# Editing a minibinder against octopus ribosomal protein mL38

The target is mL38, a protein of the mitochondrial ribosome's large subunit, from Octopodidae. The site is a largely hydrophobic stretch of strands, bordered by loops and helices carrying several charged residues.

Target sequence, possibly a single domain: MSENIQIRYGNTEVHPGMNLTPSMTKHQPHIKFEAEANSYYTLIMNDADFPSHSDQKMSEFQHWLIVNIPGSDLSRGDVLTEYVGPLPNKGSGYHRYVFMLYKQSKGKMEFRGERRINNRTSDGRKAYNLMDFARKHSLVEPVYGNFFQSEWDESVPKVYEQMKM

Starting binder, 68 residues: DEEIRRLLREELGYYRRAFGFSALDAFVFEIIIGAAAELAARDDEDARRRAREILRRAVESARRRFGR

Modelled complex:
């Protein structure tokens, strides 16, 4: 990972390790990266500190997964896990929300055995194993990455309600 | 910037072996190292100061995880 992926929430660009609130990151961000025109990409956003930094028994928590992104056009990708903003528990401290972009070495793929998770459920999002997913689909190493940190704010209970948590 | 990356990777490798450092933790450290290296390469003292702060925070985070 030699270059950052550009991630913008409204007018705020994400810089590595930046603190953002759940309110600021409630809706999916604008994503920009330099892509090879005839290549396909996988974008993953996971919480590394679920349910907390000190208790990671249910890490990772998957917030967003788009596969088969043609070039840099996310809107033409296949959304396997719909975006849900940060939901750090009150008192759990800061969580790291990590974005990873993989170039799909095999081009457009079927991603067999993967479930589709909408933005109304946490089923399938907890205890997510990134390395198993990457190995299964021959995703070797992310080409770009970025992350921000977030702690509880008053918008989080609504996200839990949305997720039926 | 290249030498700083190498030194931090060596120390990171030790922590990964000793303490069961997750793949996602490793990705976060690589992101931080890359950002700091890019800032440190600028001919801009403010950018270098920010790079040092980024690295300082990364070290503090690692100590909290592995300072038992």
């Amino acid at each position: 990972m030699s270059e950052n992926i550009q991630i913008r929430y409204g007018n705020t660009e994400v810089h590595p390790g930046m603190n953002l609130t759940p309110s600021m990151t409630k809706h999916q961000p604008h994503i920009k990266f330099e892509a090879e025109a005839n290549s396909y990409y996988t974008l993953i956003m996971n919480d590394a500190d679920f349910p907390s930094h000190s208790d990671q028994k249910m890490s990772e928590f998957q917030h967003w997964l788009i596969v088969n992104i043609p070039g840099s056009d996310l809107s033409r990708g296949d959304v396997l896990t719909e975006y849900v903003g940060p939901l750090p528990n009150k008192g759990s401290g800061y969580h790291r929300y990590v974005f990873m972009l993989y170039k799909q070495s095999k081009g457009k793929m079927e991603f067999r055995g993967e479930r589709r998770i909408n933005n109304r459920t946490s089923d399938g999002r907890k205890a997510y194993n990134l390395m198993d997913f990457a190995r299964k689909h021959s995703l070797v190493e992310p080409v770009y990455g970025n992350f921000f940190q977030s702690e509880w704010d008053e918008s989080v209970p609504k996200v839990y309600e949305q997720m039926k948590m | 910037d290249e030498e700083i990356r190498r030194l931090l990777r060596e120390e990171l490798g030790y922590y990964r072996r000793a303490f069961g450092f997750s793949a996602l933790d490793a990705f976060v450290f690589e992101i931080i190292i890359g950002a700091a290296a890019e800032l440190a390469a600028r001919d801009d003292e403010d950018a270098r100061r920010r790079a040092r702060e980024i690295l300082r925070r990364a070290v503090e985070s690692a100590r909290r995880r592995f300072g038992r």

All structures and outcomes here are computed predictions, untested by experiment. Each candidate edits the baseline, the best binder so far, and is compared with it.

## A35S+E38Q

In binder helix 2, A35 rests on target P16 and E38 grazes target E3. Does A35S+E38Q hurt predicted binding?

Result: No, it is essentially unchanged, and the baseline stays. Both new side chains keep the old contacts, suggesting tolerance for mild edits here.

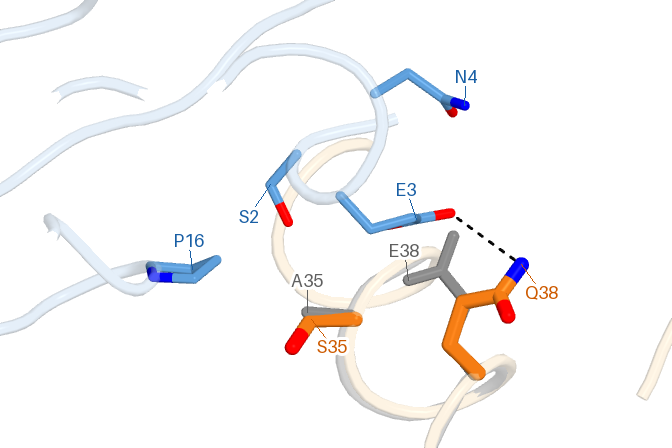
A35S+E38Q near target E3 and P16, with old side chains gray, new ones orange and target residues blue. Here and below, any dashes link polar atoms that lie close in one sampled model; the discussion ignores those that don't recur across predictions.

## E38R

Binder E38 only brushes target E3, another acid. How does predicted affinity change with E38R?

Result: It holds steady, and the edit is dropped. The arginine packs against target M1 and E3, forms a salt bridge with E3 and hydrogen-bonds to N4. These polar contacts may barely repay the cost of displacing water.

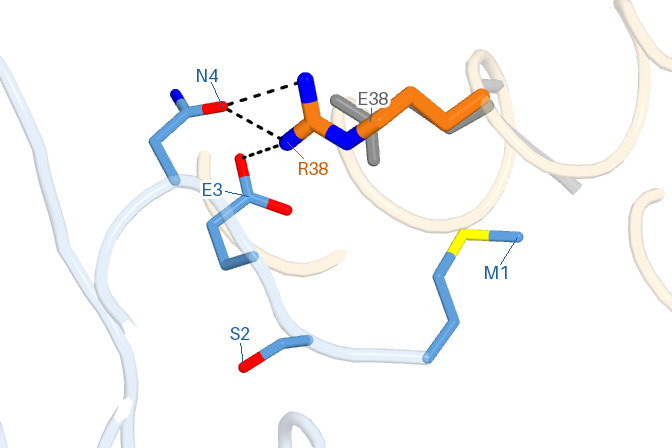
E38R beside target M1, E3 and N4.

## F27E+I31S

Binder F27 lies against target M1, M100 and P142, while binder I31 covers target M1, P16, G145, N146 and F147. Is F27E+I31S a predicted gain, loss or wash?

Result: A large loss. The binder can no longer be placed reliably. Polar side chains probably suit this hydrophobic patch poorly, though this candidate cannot apportion the blame.

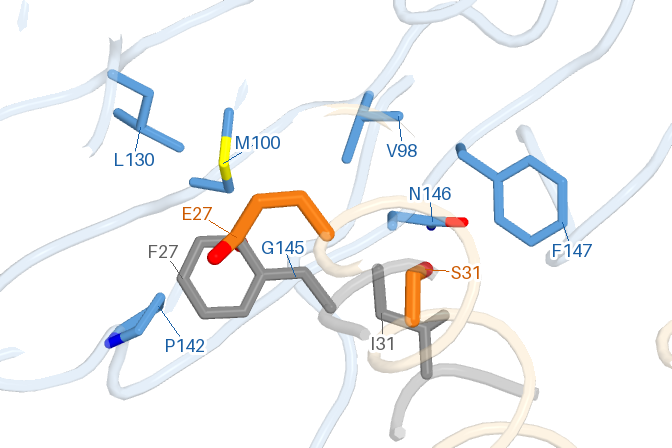
F27E+I31S laid onto the baseline's pose, near target M100, P142 and F147.

## L24F

Binder L24, in helix 2, nestles among target A48, E60, V98 and M100. Does L24F hurt predicted binding?

Result: Yes, badly, and no dependable pose emerges. Phenylalanine is also hydrophobic, so the likely problem is fitting a broad, rigid ring into leucine's space.

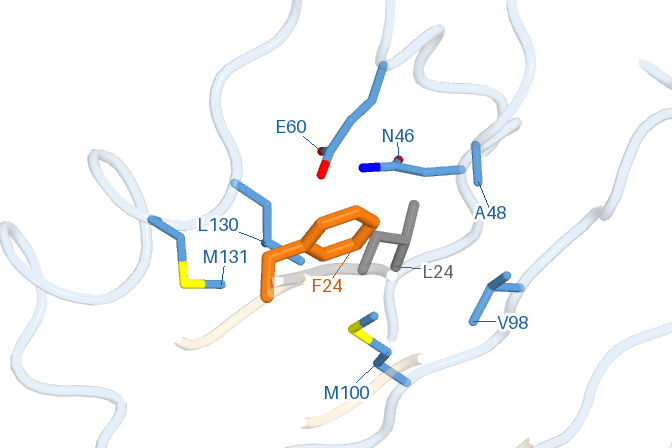
L24F among target A48, E60, V98 and M100.

## R65W

In binder helix 3, R65 forms a salt bridge with target D49, and both hydrogen-bonds to and leans on target H53, close to the target's positive R96. What happens to predicted affinity with R65W?

Result: It holds steady, so arginine stays. Tryptophan lies against target H53 and R96, while binder A35 loses target P16. New packing and reduced repulsion may offset the lost polar bonds.

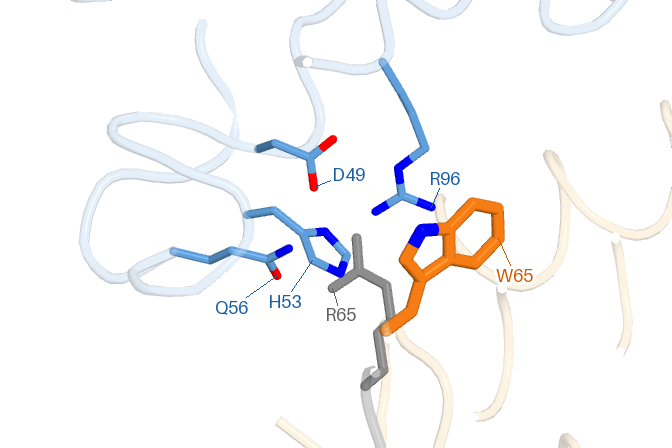
R65W near target D49, H53 and R96.

## L24Y+E30P

Binder L24 contacts target A48, E60, V98 and M100; binder E30, along the same helix, skims target M1. Quick check on L24Y+E30P: predicted gain, loss or wash?

Result: Loss, with the binder's placement uncertain. Tyrosine may crowd the leucine's space, and proline may distort helix 2. Either could be responsible.

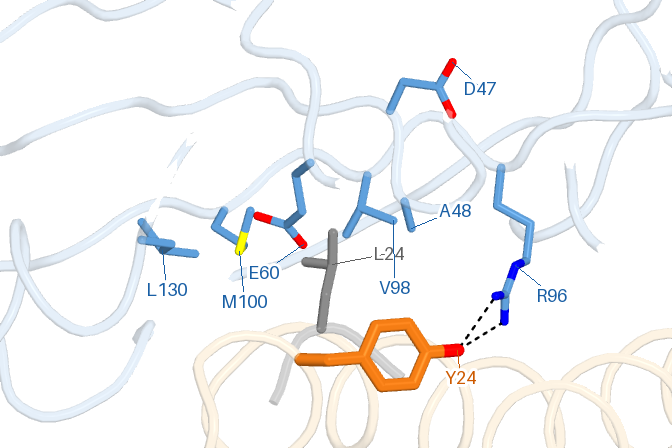
L24Y among target A48, E60, V98 and M100.

## R9E

Binder R9, in helix 1, makes no lasting contact with the target. Does R9E hurt predicted binding?

Result: No, it helps, and R9E enters the baseline. The glutamate has no stable target partner either, so contacts do not explain the gain.

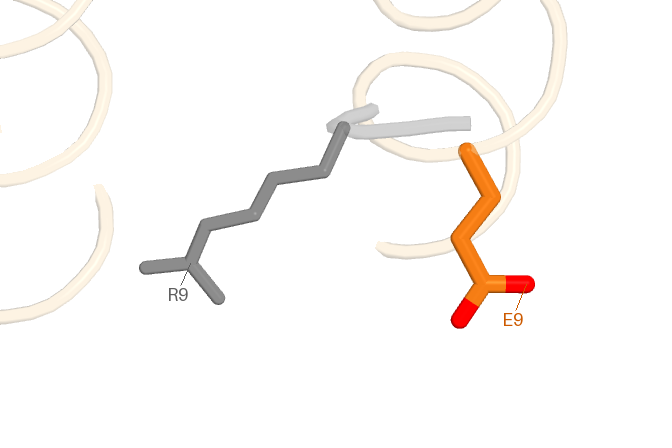
R9E with the old binder laid onto the new pose, and no target residue close enough to draw.

## I31V+R50N

Binder I31 touches target M1, P16, G145, N146 and F147; R50, in binder helix 3, just reaches target H15. How does predicted affinity respond to I31V+R50N?

Result: It falls sharply, and no reliable pose is found. Valine is one carbon smaller and may underfill the patch, but its effect is not separated from that of R50N.

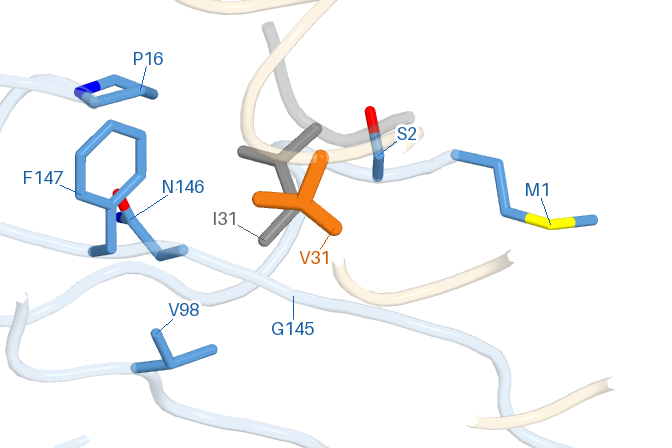
I31V near target M1, P16 and F147.

## E11A+A23R

Binder E11, in helix 1, has no regular target partner; binder A23, in helix 2, rests on target M131. Is E11A+A23R a predicted gain, loss or wash?

Result: Gain, and both edits are carried forward. The arginine keeps the contact with target M131 and adds a salt bridge to target E141, while the new alanine remains without a partner. The bridge is a plausible cause, though neither edit is tested alone.

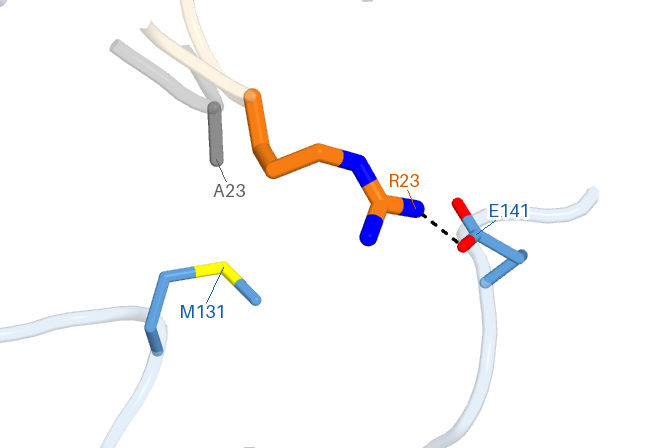
A23R beside target M131 and E141.

## A26R

Binder A26, in helix 2, lacks a consistent target contact. Does A26R hurt predicted binding?

Result: Yes, it does. The arginine forms a salt bridge with target E141, but binder F27 loses the contacts with target V98 and G145 that it has in this baseline. The added bridge may come at the expense of hydrophobic packing.

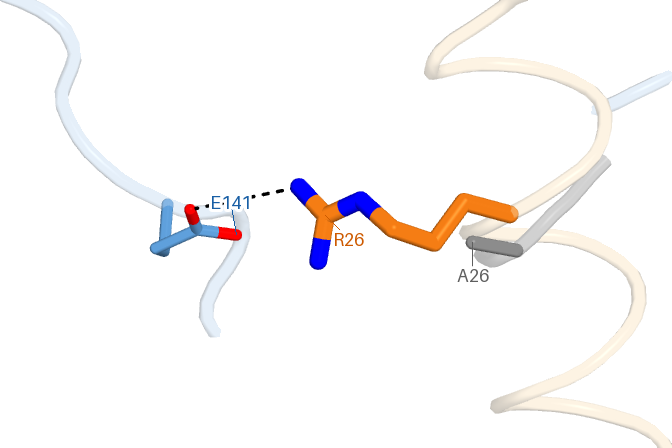
A26R beside target E141.

## R57Q

Binder R57, in helix 3, hydrogen-bonds to the backbone of target G17. What does R57Q do to predicted affinity?

Result: Predicted affinity holds steady, and the baseline stands. Glutamine only grazes target G17, N19 and Q149, suggesting that the original hydrogen bond adds little.

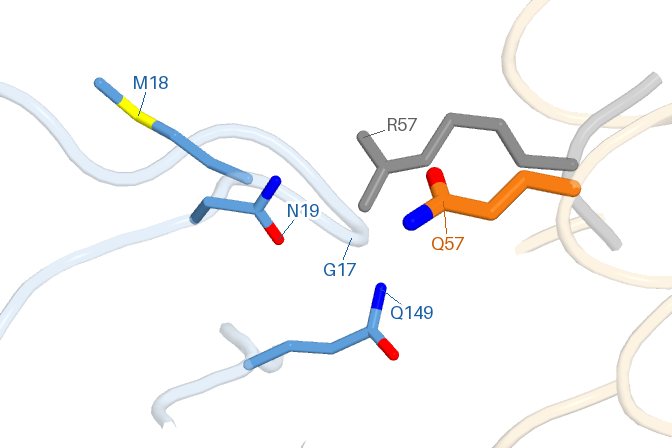
R57Q near target G17, N19 and Q149.

## F66Y

Binder F66, in helix 3, has no persistent contact with the target. Quick check on F66Y: predicted gain, loss or wash?

Result: Gain, and F66Y joins the baseline. Tyrosine likewise makes none, so the contacts leave this improvement unexplained.

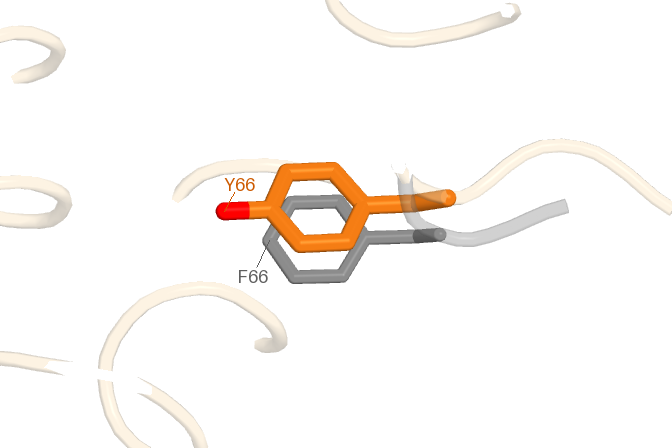
F66Y, with no target residue near enough to show.

## F27E

Binder F27 now sits against target M1, V98, M100, P142 and G145. Does F27E alone hurt predicted binding?

Result: Yes, severely. Glutamate retains only target M100, and the binder shifts. Binder R23 loses target M131 and E141, and binder L24 loses target M100. The ring appears to anchor its neighbors, on a surface where burying a charge is costly.

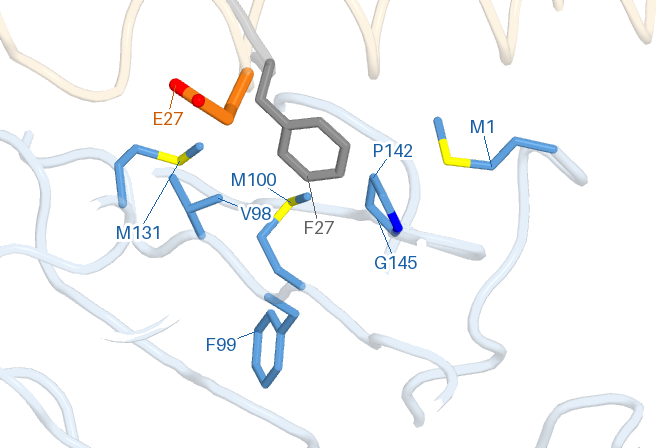
F27E among target M1, V98, M100 and P142.

## E38N

Binder E38 makes glancing contact with target E3. How does predicted affinity change with E38N?

Result: It holds steady, and the edit is not kept. Asparagine still just reaches target E3, while binder R65 gains packing against target R96. Charge at binder position 38 seems to matter little.

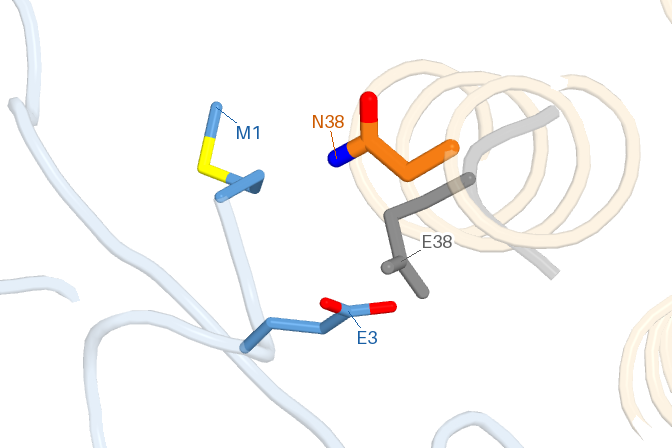
E38N near target M1 and E3.

## A40L+S61D

Neither A40 in binder helix 2 nor S61 in binder helix 3 steadily touches the target. Is A40L+S61D a predicted gain, loss or wash?

Result: Gain, and both edits enter the baseline. The aspartate hydrogen-bonds to target Q149, while the leucine finds no target partner. Binder R65 adds a backbone hydrogen bond to target H53 and packing against target R96. Helix 3 may be better seated, but the credit belongs to the pair.

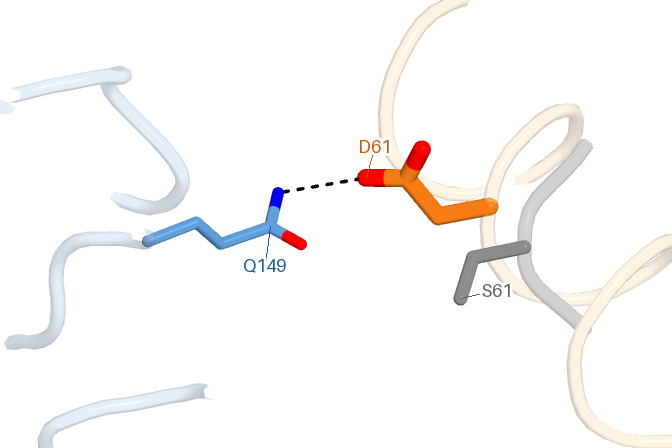
S61D beside target Q149.

## A26R+E38R

Binder A26 has no stable target contact, and binder E38 now rests against target E3. Does A26R+E38R hurt predicted binding?

Result: Yes, it hurts. Binder R26 forms a salt bridge with target E141, and binder R38 touches target N4. Binder F21, S22 and R23 gain contacts with target H53, A48 and S59, respectively. However, R23 loses target M131 and E141, and binder F27 loses target V98. The earlier single edits point to A26R as the likelier cause.

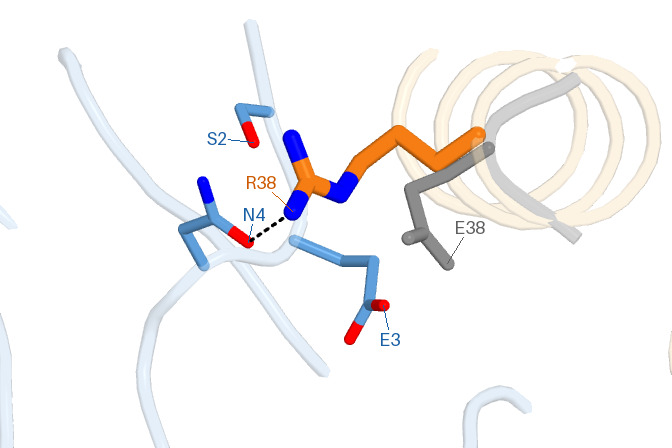
E38R near target S2, E3 and N4.

## F27Y+R65D

Binder F27 contacts target M1, V98, M100, P142 and G145; binder R65 pairs with target D49 and touches target H53 and R96. What happens to predicted affinity with F27Y+R65D?

Result: It falls sharply. Tyrosine misses target V98 and G145, and aspartate holds target H53 but lacks the salt bridge. Binder E30 gains target M1, binder R57 trades packing against target G17 for a hydrogen bond to N19, and binder E38 and D61 lose target E3 and Q149. The hydroxyl may fit the hydrophobic patch poorly, or the acid may repel target D49; the effects are not separated.

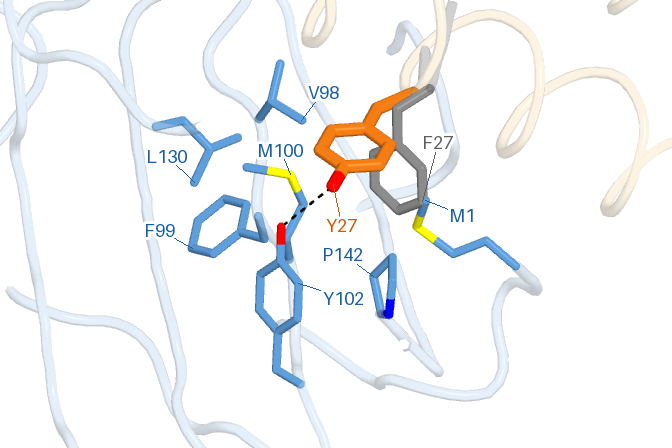
F27Y among target M1, V98, M100 and P142.

## What this target wants from a binder

The best design carries R9E+E11A+A23R+A40L+S61D+F66Y. It is predicted to bind far better than the start, with a confidently modelled interface.

Final sequence: DEEIRRLLEEALGYYRRAFGFSRLDAFVFEIIIGAAAELLARDDEDARRRAREILRRAVEDARRRYGR

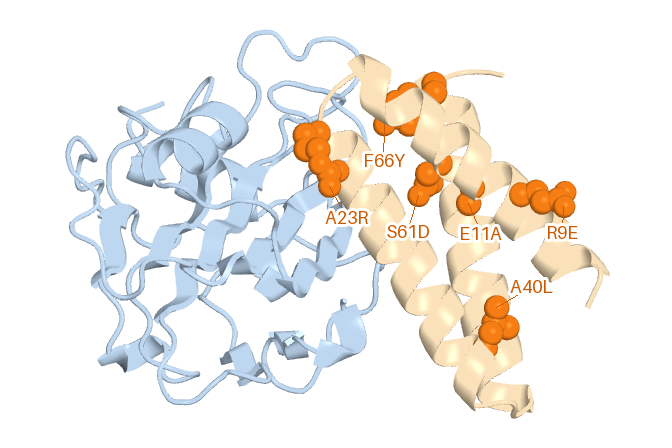
The final complex, with the target pale blue, the binder pale orange and side chains that differ from the start as orange spheres.

The predictions favor a closely fitted hydrophobic face on binder helix 2: leucine at 24 and phenylalanine at 27 against target V98 and M100, and isoleucine at 31 against target P16 and F147. Binder V28 and I32 also meet target F147, and binder D25 pairs with target R96, though these positions go untested.

Around that face, they favor designs with binder R23 reaching target E141 and binder D61 reaching target Q149, each introduced alongside another edit. Binder position 65 accepts arginine or tryptophan, and positions 35, 38 and 57 show some tolerance. R9E and F66Y help without lasting target contacts.

The predictions argue against an acid at binder position 27, an aromatic ring at 24 and arginine at 26. Paired edits also cast doubt on smaller side chains at 31, proline at 30, tyrosine at 27 and aspartate at 65. Preserving the hydrophobic fit appears to matter more than adding a salt bridge.